# Substitutions in a minibinder against a Methanocella PAS sensor kinase

The target was a PAS sensor signal transduction histidine kinase from Methanocella.

Target sequence: MVIMQVQQGQKPADEFGKCIEFLLEAVEGSYQPFIIADAAGIIKGCNGAFARLVGYAKEELVSKRVEDLTPPEWRRQESGIIAGQVRSGMPAIYRKEYVRKDGTRVPVEVFDRVAFDKDGRPMYFYAFITDLSEKR

Starting binder sequence: MSPRMRREIEELRAKYERAFVKFGLSEQEQAIAANPVQFLIDLVYHDPEAGERAVRKLIRDLDEALA

Folding the sequences together gives this model.
């Protein structure tokens, strides 16, 4: 837990990792697809629901970039949305697709929030994903 | 959000403030330590059962740390 980590005098990098672990633990049993990435867009973790949605094992997703799962035609829109979140400090809800491991696409709605450091710089972002593939 | 969950979130915020003081956290440490509260609010919205479980766990952990 993050407070316990700080209580022990650990460095900010260790605290960042412990924060991510807390988030992932909280969503581990959830059926709500969840993913977290660092400020460079590198996936730091996800829950089983997200891994199943995109057809990868969780271990395969760590170290991939979110854009590696995103069709090219959605990438610039998503970058613009993230930049807007950095400027406003507000979460965003938007639609895109993911590319599954087998090459098929899944339409989704994304709720995304950026977490900021004390200077207002992004540290990481996390997203709750809604599968839209069942819609008519 | 239910009134009870709103009260528990306020309880979390208050306990964090006490922990910041007790442990002398820097501004950066406070920013890192406080990020989970907003995440828990978002989680309660998207999966209430998971969110409520996580909120209660964090309250227990903070109570232990503040004891």
């Amino acid at each position: 837990m993050v407070i316990m980590q700080v209580q022990q005098g650990q460095k900010p990098a260790d605290e960042f990792g412990k924060c991510i672990e807390f988030l992932l633990e909280a969503v581990e049993g959830s059926y709500q697809p969840f993913i977290i990435a660092d400020a460079a867009g590198i996936i730091k973790g996800c829950n089983g629901a997200f891994a199943r949605l995109v057809g990868y094992a969780k271990e395969e997703l760590v170290s991939k970039r979110v854009e590696d799962l995103t069709p090219p035609e959605w990438r610039r829109q998503e970058s613009g949305i993230i930049a807007g979140q950095v400027r406003s400090g507000m979460p965003a809800i938007y639609r895109k697709e993911y590319v599954r491991k087998d090459g098929t696409r899944v339409p989704v709605e994304v709720f995304d929030r950026v977490a900021f450091d004390k200077d207002g710089r992004p540290m990481y972002f996390y997203a709750f994903i809604t599968d839209l593939s069942e819609k008519r | 959000m239910s009134p009870r969950m709103r009260r528990e979130i306020e309880e979390l915020r208050a306990k964090y403030e006490r922990a910041f003081v007790k442990f002398g956290l820097s501004e950066q440490e406070q920013a890192i330590a406080a990020n989970p509260v907003q995440f828990l609010i978002d989680l309660v919205y998207h999966d209430p059962e998971a969110g409520e479980r996580a909120v209660r766990k964090l309250i227990r952990d903070l109570d232990e740390a503040l004891a």

All complexes were modeled and all binding outcomes predicted from them, with nothing measured.

## Binder helix 2 and the flanking helices

Round 1 combined Phe23→Tyr, Phe39→His and Asp61→His, one in each binder helix, and gave a far poorer predicted binder than the starting baseline. Phe39, in helix 2, had nestled among target Phe22, Leu23, Ala26, Val27, Phe34, Tyr126 and Phe128. Histidine kept only Leu23 and Tyr126, and the backbone hydrogen bond to Tyr126 disappeared. Tyr23 shifted from target Gln7 to Ile3, and His61 left target Met1. A smaller, polar ring probably suited the hydrophobic pocket poorly, although its effect was not isolated.

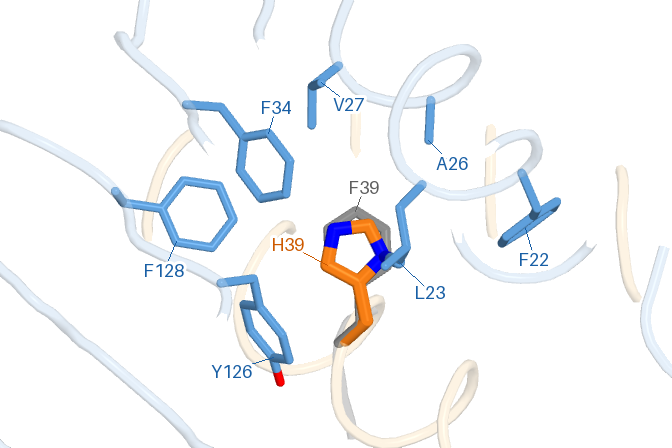
Phe39→His, with the old side chain gray, the new one orange and target residues, including Leu23, Phe34 and Tyr126, blue. In every panel, a dashed line is a polar contact in that particular model; only those that persist from model to model count as bonds in the text.

In round 2, Glu29→Gln, Pro48→Arg and Leu58→Ala were together predicted to be helpful, and all three entered the baseline. Glu29, in helix 2, had placed its negative charge near target Glu15, whereas neutral glutamine hydrogen-bonded to that residue and still touched target Val6. In helix 3, position 48 had no lasting contact before or after, and Ala58 gave up most of leucine's packing against target Met1 and Phe22. Relief of repulsion was one possible explanation, but no single substitution could be credited.

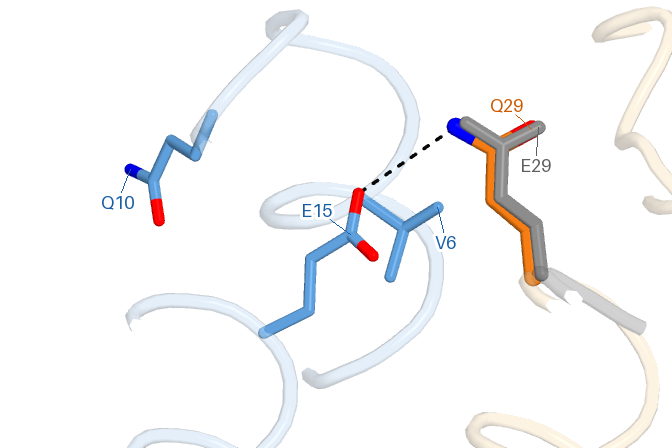
Glu29→Gln beside target Val6, Gln10 and Glu15.

With Phe23→Val, Leu43→Val and Leu62→Tyr, round 3 scored far below the new baseline. Both valines reached less of the target: Val23 lost Ile3, and Val43, in helix 2, lost Ala26 while keeping Val27 and Phe128. Tyr62 moved from target Met1 to Met4. Binder Phe39 also lost target Val27 and Phe128, suggesting that the central hydrophobic packing had loosened.

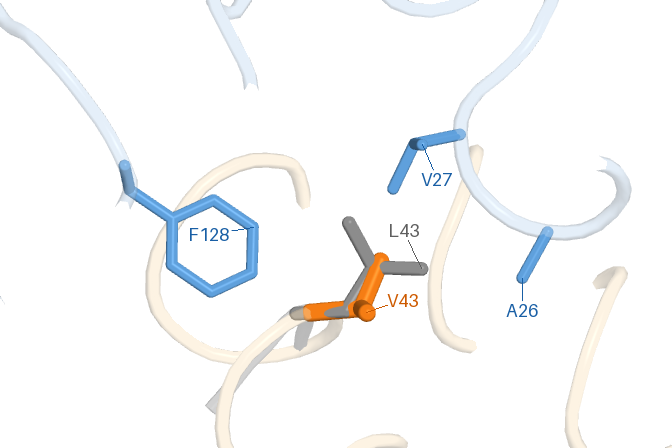
Leu43→Val with target Ala26, Val27 and Phe128.

Asp61→Leu, in round 4, was predicted to be harmless but brought no gain and was not kept. Either side chain lay against target Met1 from helix 3, and binder Leu62 gained contact with target Ile3. Extra hydrophobic surface at this spot appeared to matter little.

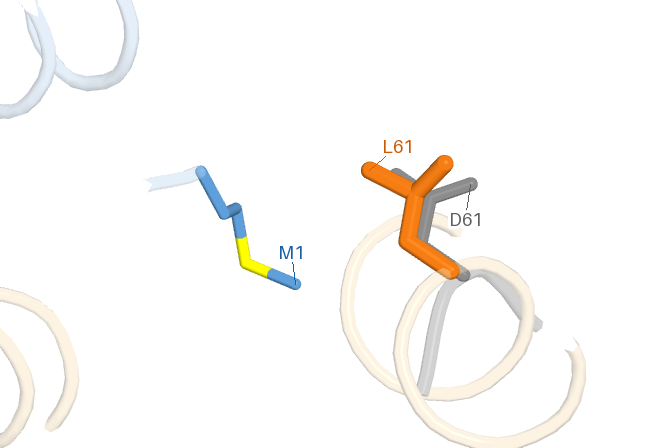
Asp61→Leu next to target Met1.

Round 5 tested Phe23→Met in helix 1 and produced a poorer predicted binder. Methionine retained target Ile3 and Gln7 and added Met4, so lost contacts did not explain the result. The rigid ring may have fitted this surface better than a flexible chain.

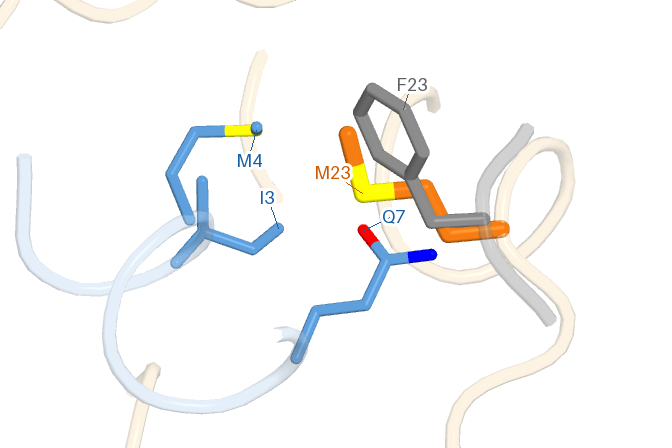
Phe23→Met against target Ile3, Met4 and Gln7.

## The target's hydrophobic pocket and its surroundings

Tyr16→Ser, Leu25→Ile and Phe39→Ile were jointly predicted to be harmful in round 6. Ser16, in helix 1, only grazed target Ile3, where tyrosine had rested, and loop position 25 remained marginal. Ile39 kept target Leu23, Phe34 and Tyr126 and added Tyr124, but lost Ala26, Val27, Phe128 and the backbone hydrogen bond. Hydrophobicity without the ring's reach may have been insufficient, though the loss of Tyr16 could also have contributed.

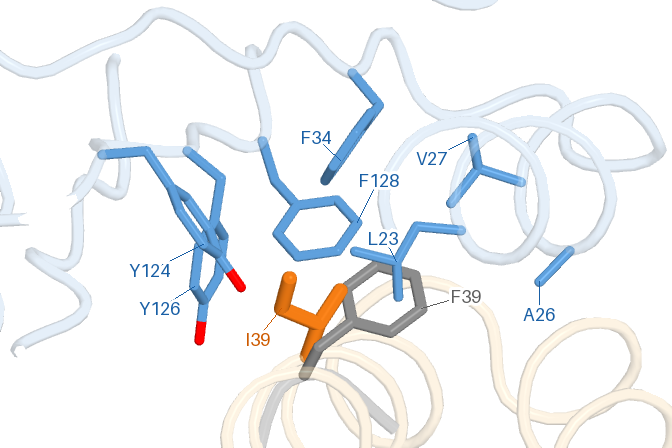
Phe39→Ile among target Leu23, Ala26, Val27, Phe34, Tyr124, Tyr126 and Phe128.

Round 7 placed Gln29→Trp, Asn35→Leu and Asp42→Trp along helix 2 and scored far below the baseline. The original residues had all made polar bonds to the target: Gln29 to Glu15, Asn35 to the Phe116 backbone, and Asp42 to Tyr126 and, through a salt bridge, Arg113. The variant could not be placed reliably, leaving its contacts unknown. Trading those bonds for hydrophobic bulk was a plausible cause.

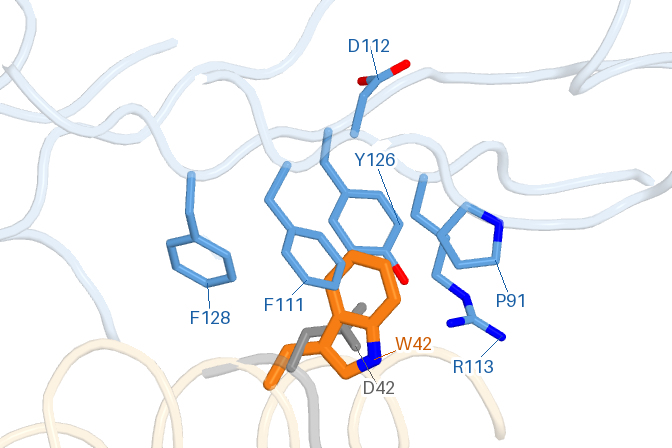
Asp42→Trp with target residues including Phe111, Arg113, Tyr126 and Phe128.

Leu62→Phe, alone in helix 3, made the round 8 design a poorer predicted binder. The ring preserved leucine's contact with target Met1 and also reached Ile3, so the contacts offered no reason for the decline.

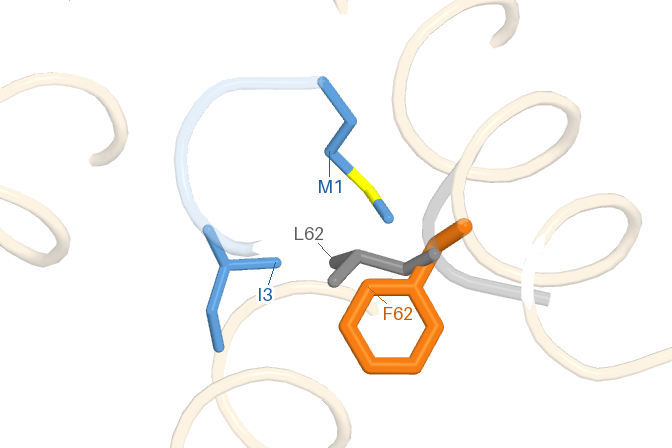
Leu62→Phe beside target Met1 and Ile3.

In round 9, Leu40→Met scored about level with the baseline and was not adopted. Both side chains leaned from helix 2 onto target Phe22, consistent with a site that accepted hydrophobic residues of similar size.

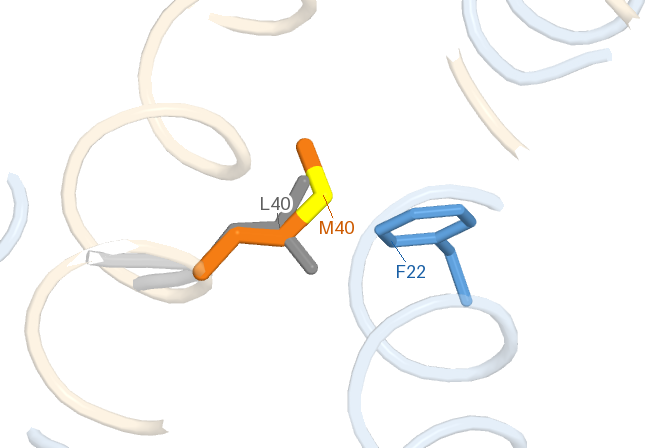
Leu40→Met against target Phe22.

Round 10 introduced Pro36→Lys, which scored above the baseline and was carried forward. Proline had touched target Cys19, Phe22 and Leu23. Lysine kept the first two and formed no salt bridge, while binder Ala19 lost target Ile3, so the contacts did not account for the gain. Proline restricts the backbone and lacks an amide hydrogen, and removing it may have let helix 2 settle more favorably.

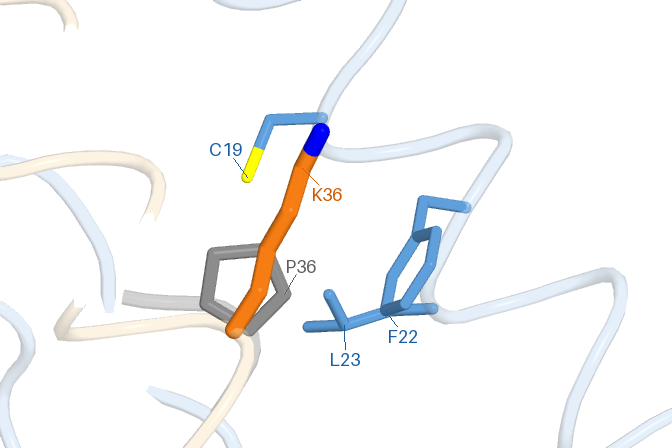
Pro36→Lys with target Cys19, Phe22 and Leu23.

## The target's strands and the adjoining helix

Ile32→Lys, Gln38→Glu and Ala65→Val were predicted to be harmless in round 11, leaving the baseline unchanged. In helix 2, Lys32 kept target Cys19 and Met123 and added Gly17, while Glu38 gained a salt bridge to its existing neighbor, target Arg113. Val65, in helix 3, made no stable contact. Binder Phe23 and Gln29 lost their packing against target Met4 and Val6, respectively, which may have offset the new charge pair.

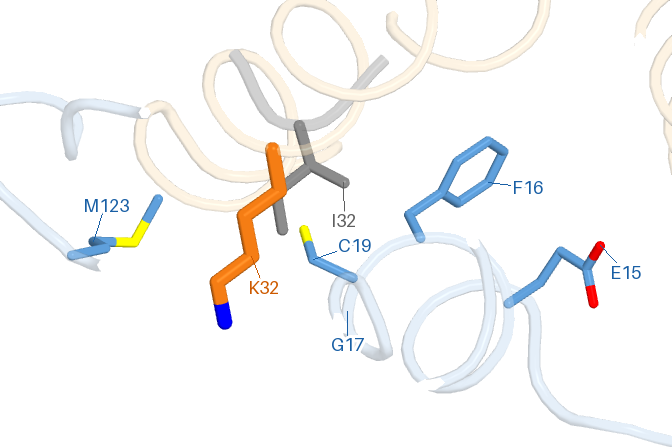
Ile32→Lys near target Glu15, Phe16, Gly17, Cys19 and Met123.

Round 12 brought together Asp42→Trp, Asp47→Glu and Leu62→Met, a set predicted to be very harmful. Trp42 spread farther over the target's strands, adding Phe34 and Ala127, but forfeited the Arg113 salt bridge and Tyr126 hydrogen bond. The binder shifted, and its Phe39 lost target Phe22 and Val27. In the following loop, Glu47 still bonded to target Ser30 but lost Tyr31, and Met62 had no persistent contact. Added surface at position 42 seemed a poor replacement for aspartate's polar bonds.

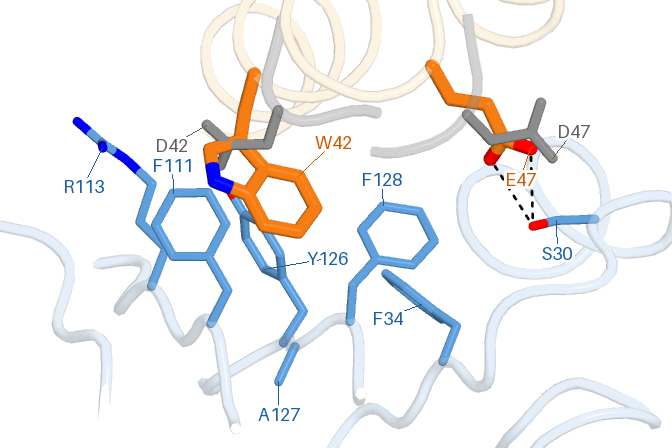
Asp42→Trp and Asp47→Glu with target residues including Ser30, Phe34, Arg113 and Tyr126.

The round 13 design, carrying Phe23→Tyr, Asn35→Phe and Phe39→Ala, scored on a par with the baseline and was not retained. Ala39 held only target Leu23 and Tyr126, including the backbone hydrogen bond. One helical turn away, Phe35 gave up asparagine's hydrogen bond but kept target Ala115 and added Phe16, Cys19, Leu23 and Tyr126. Tyr23 lost target Ile3 and Met4. The new ring at 35 probably compensated for the one removed at 39 by covering part of the same pocket.

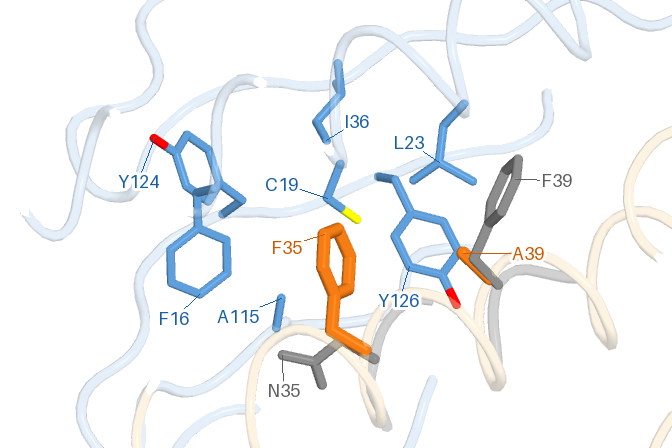
Phe39→Ala and Asn35→Phe among target residues including Phe16, Cys19, Leu23, Ala115 and Tyr126.

Leu40→Val, His46→Gln and Ala54→Glu yielded a poorer predicted binder in round 14. His46, at the end of helix 2, had touched target Gln32, Phe111 and Phe128, of which glutamine kept only Phe128. Val40 still met target Phe22, and Glu54, in helix 3, still met target Ala26, but binder Asp42 and Leu43 lost target Phe128 and Ala26, respectively. Thinner packing or a charge against nonpolar surface could have been responsible.

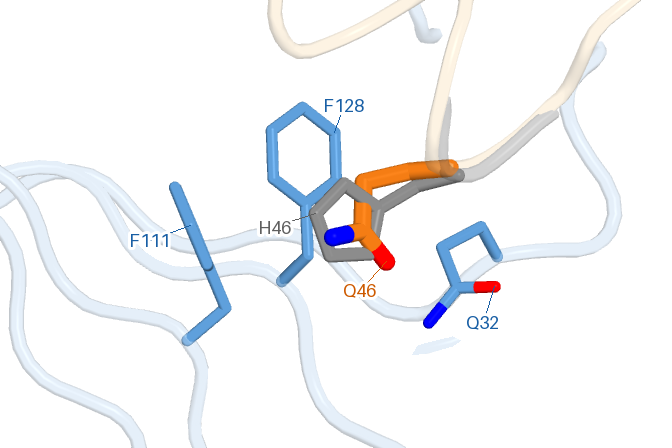
His46→Gln beside target Gln32, Phe111 and Phe128.

In round 15, Ala31→Ser, Asp42→His and Ala54→Asp scored far below the baseline. The alanines had rested against target Lys118 and Ala26, respectively, and no trustworthy arrangement emerged for the variant. Histidine could not supply aspartate's negative charge to target Arg113, and position 54 again carried an acid, so either change might have contributed.

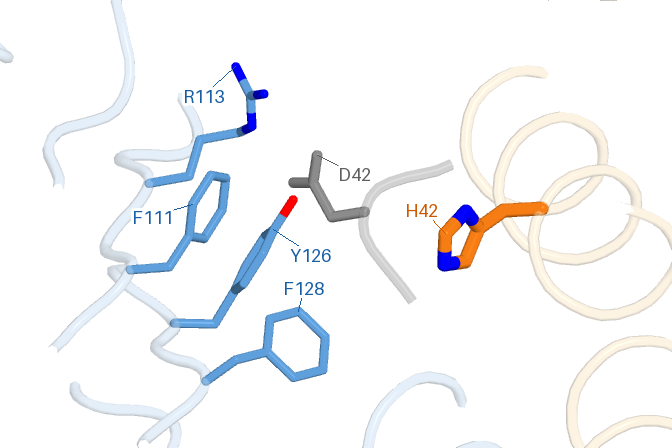
Asp42→His, laid onto the earlier design's pose, with target Phe111, Arg113, Tyr126 and Phe128.

## The rim of the interface

Round 16 reversed an earlier substitution with Gln29→Glu, which was predicted to be harmless; the baseline kept glutamine. Hydrogen bonds to target Glu15 and the Val6 backbone vanished, and the like charges were neighbors again. This tolerance weakened the idea that charge relief alone explained round 2.

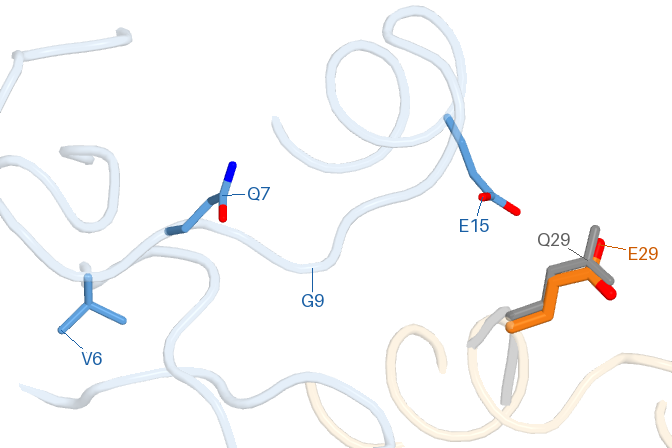
Gln29→Glu near target Val6, Gln7, Gly9 and Glu15.

Lys36→Leu gave a comparable predicted binder in round 17 and was not carried forward. Leucine stayed on target Phe22 and exchanged Cys19 for Val2. Lysine's charge thus appeared dispensable, supporting the inference that round 10 had benefited from removing proline.

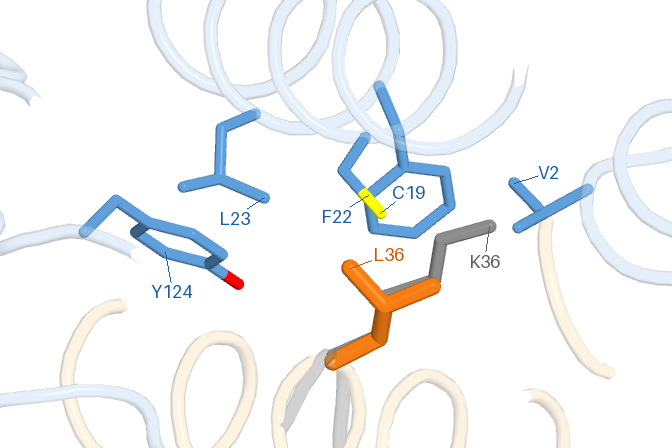
Lys36→Leu with target Val2, Cys19, Phe22, Leu23 and Tyr124.

With Glu27→Gln, His46→Gln and Ala50→Tyr, round 18 scored about the same as the baseline, which stood. Position 27, in helix 2, remained against target Lys118, and Gln46 again lost target Gln32 and Phe111. In helix 3, where alanine had hardly reached the target, Tyr50 lay against its Gly29 and Ser30 and hydrogen-bonded to the Gly29 backbone. Either tyrosine made up for the lost packing, or replacing His46 cost little.

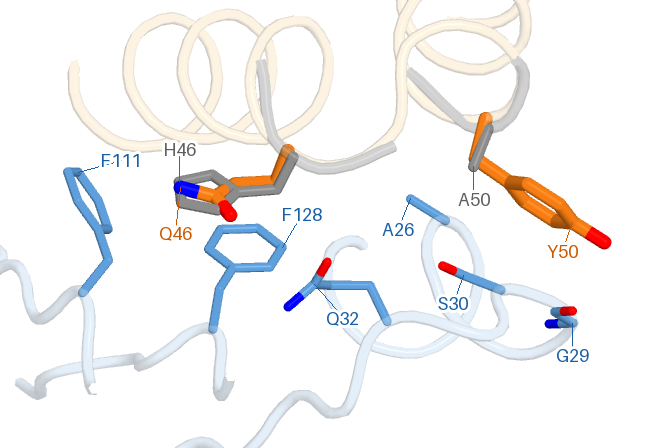
His46→Gln and Ala50→Tyr with target residues including Gly29, Ser30, Gln32, Phe111 and Phe128.

## The interface as a whole

The best design came from round 10 and carried Glu29→Gln, Pro36→Lys, Pro48→Arg and Leu58→Ala. It was a far better predicted binder than the start, with a confidently modeled interface.

Final binder sequence: MSPRMRREIEELRAKYERAFVKFGLSEQQQAIAANKVQFLIDLVYHDREAGERAVRKAIRDLDEALA

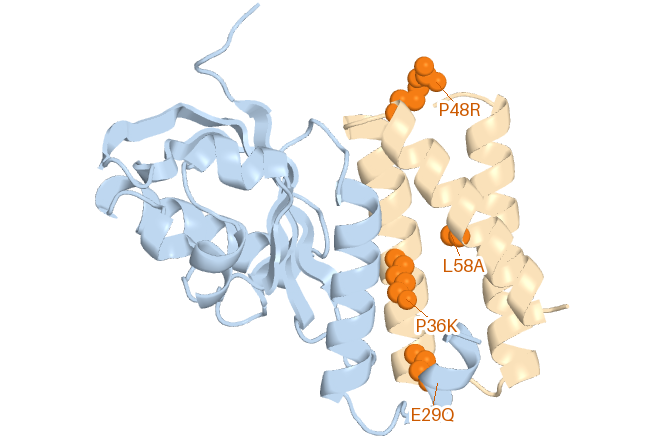
The final complex, with the target pale blue, the binder pale orange and side chains that differ from the start as orange spheres.

The predictions favored an interface carried by binder helix 2. Its center was an aromatic ring at position 39, in the pocket around target Leu23, Phe34 and Tyr126, although a ring at 35 appeared able to stand in. Beside it, they favored a small acid at 42, bonded to target Arg113 and Tyr126. Every design lacking Asp42 scored far below its baseline, though each also carried other substitutions.

Around that center, the favored designs had leucine at 43, leucine or methionine at 40, and lysine or leucine in preference to proline at 36. Binder His46 and Asp47 added contacts at the edge but were never tested alone, while position 29 accepted an amide or an acid. The predictions argued against methionine at 23 and phenylalanine at 62 and, less certainly because the changes came in groups, against bulky rings at 42, a shorter side chain at 43, acids at 54 and leaving the pocket without a hydrophobic ring.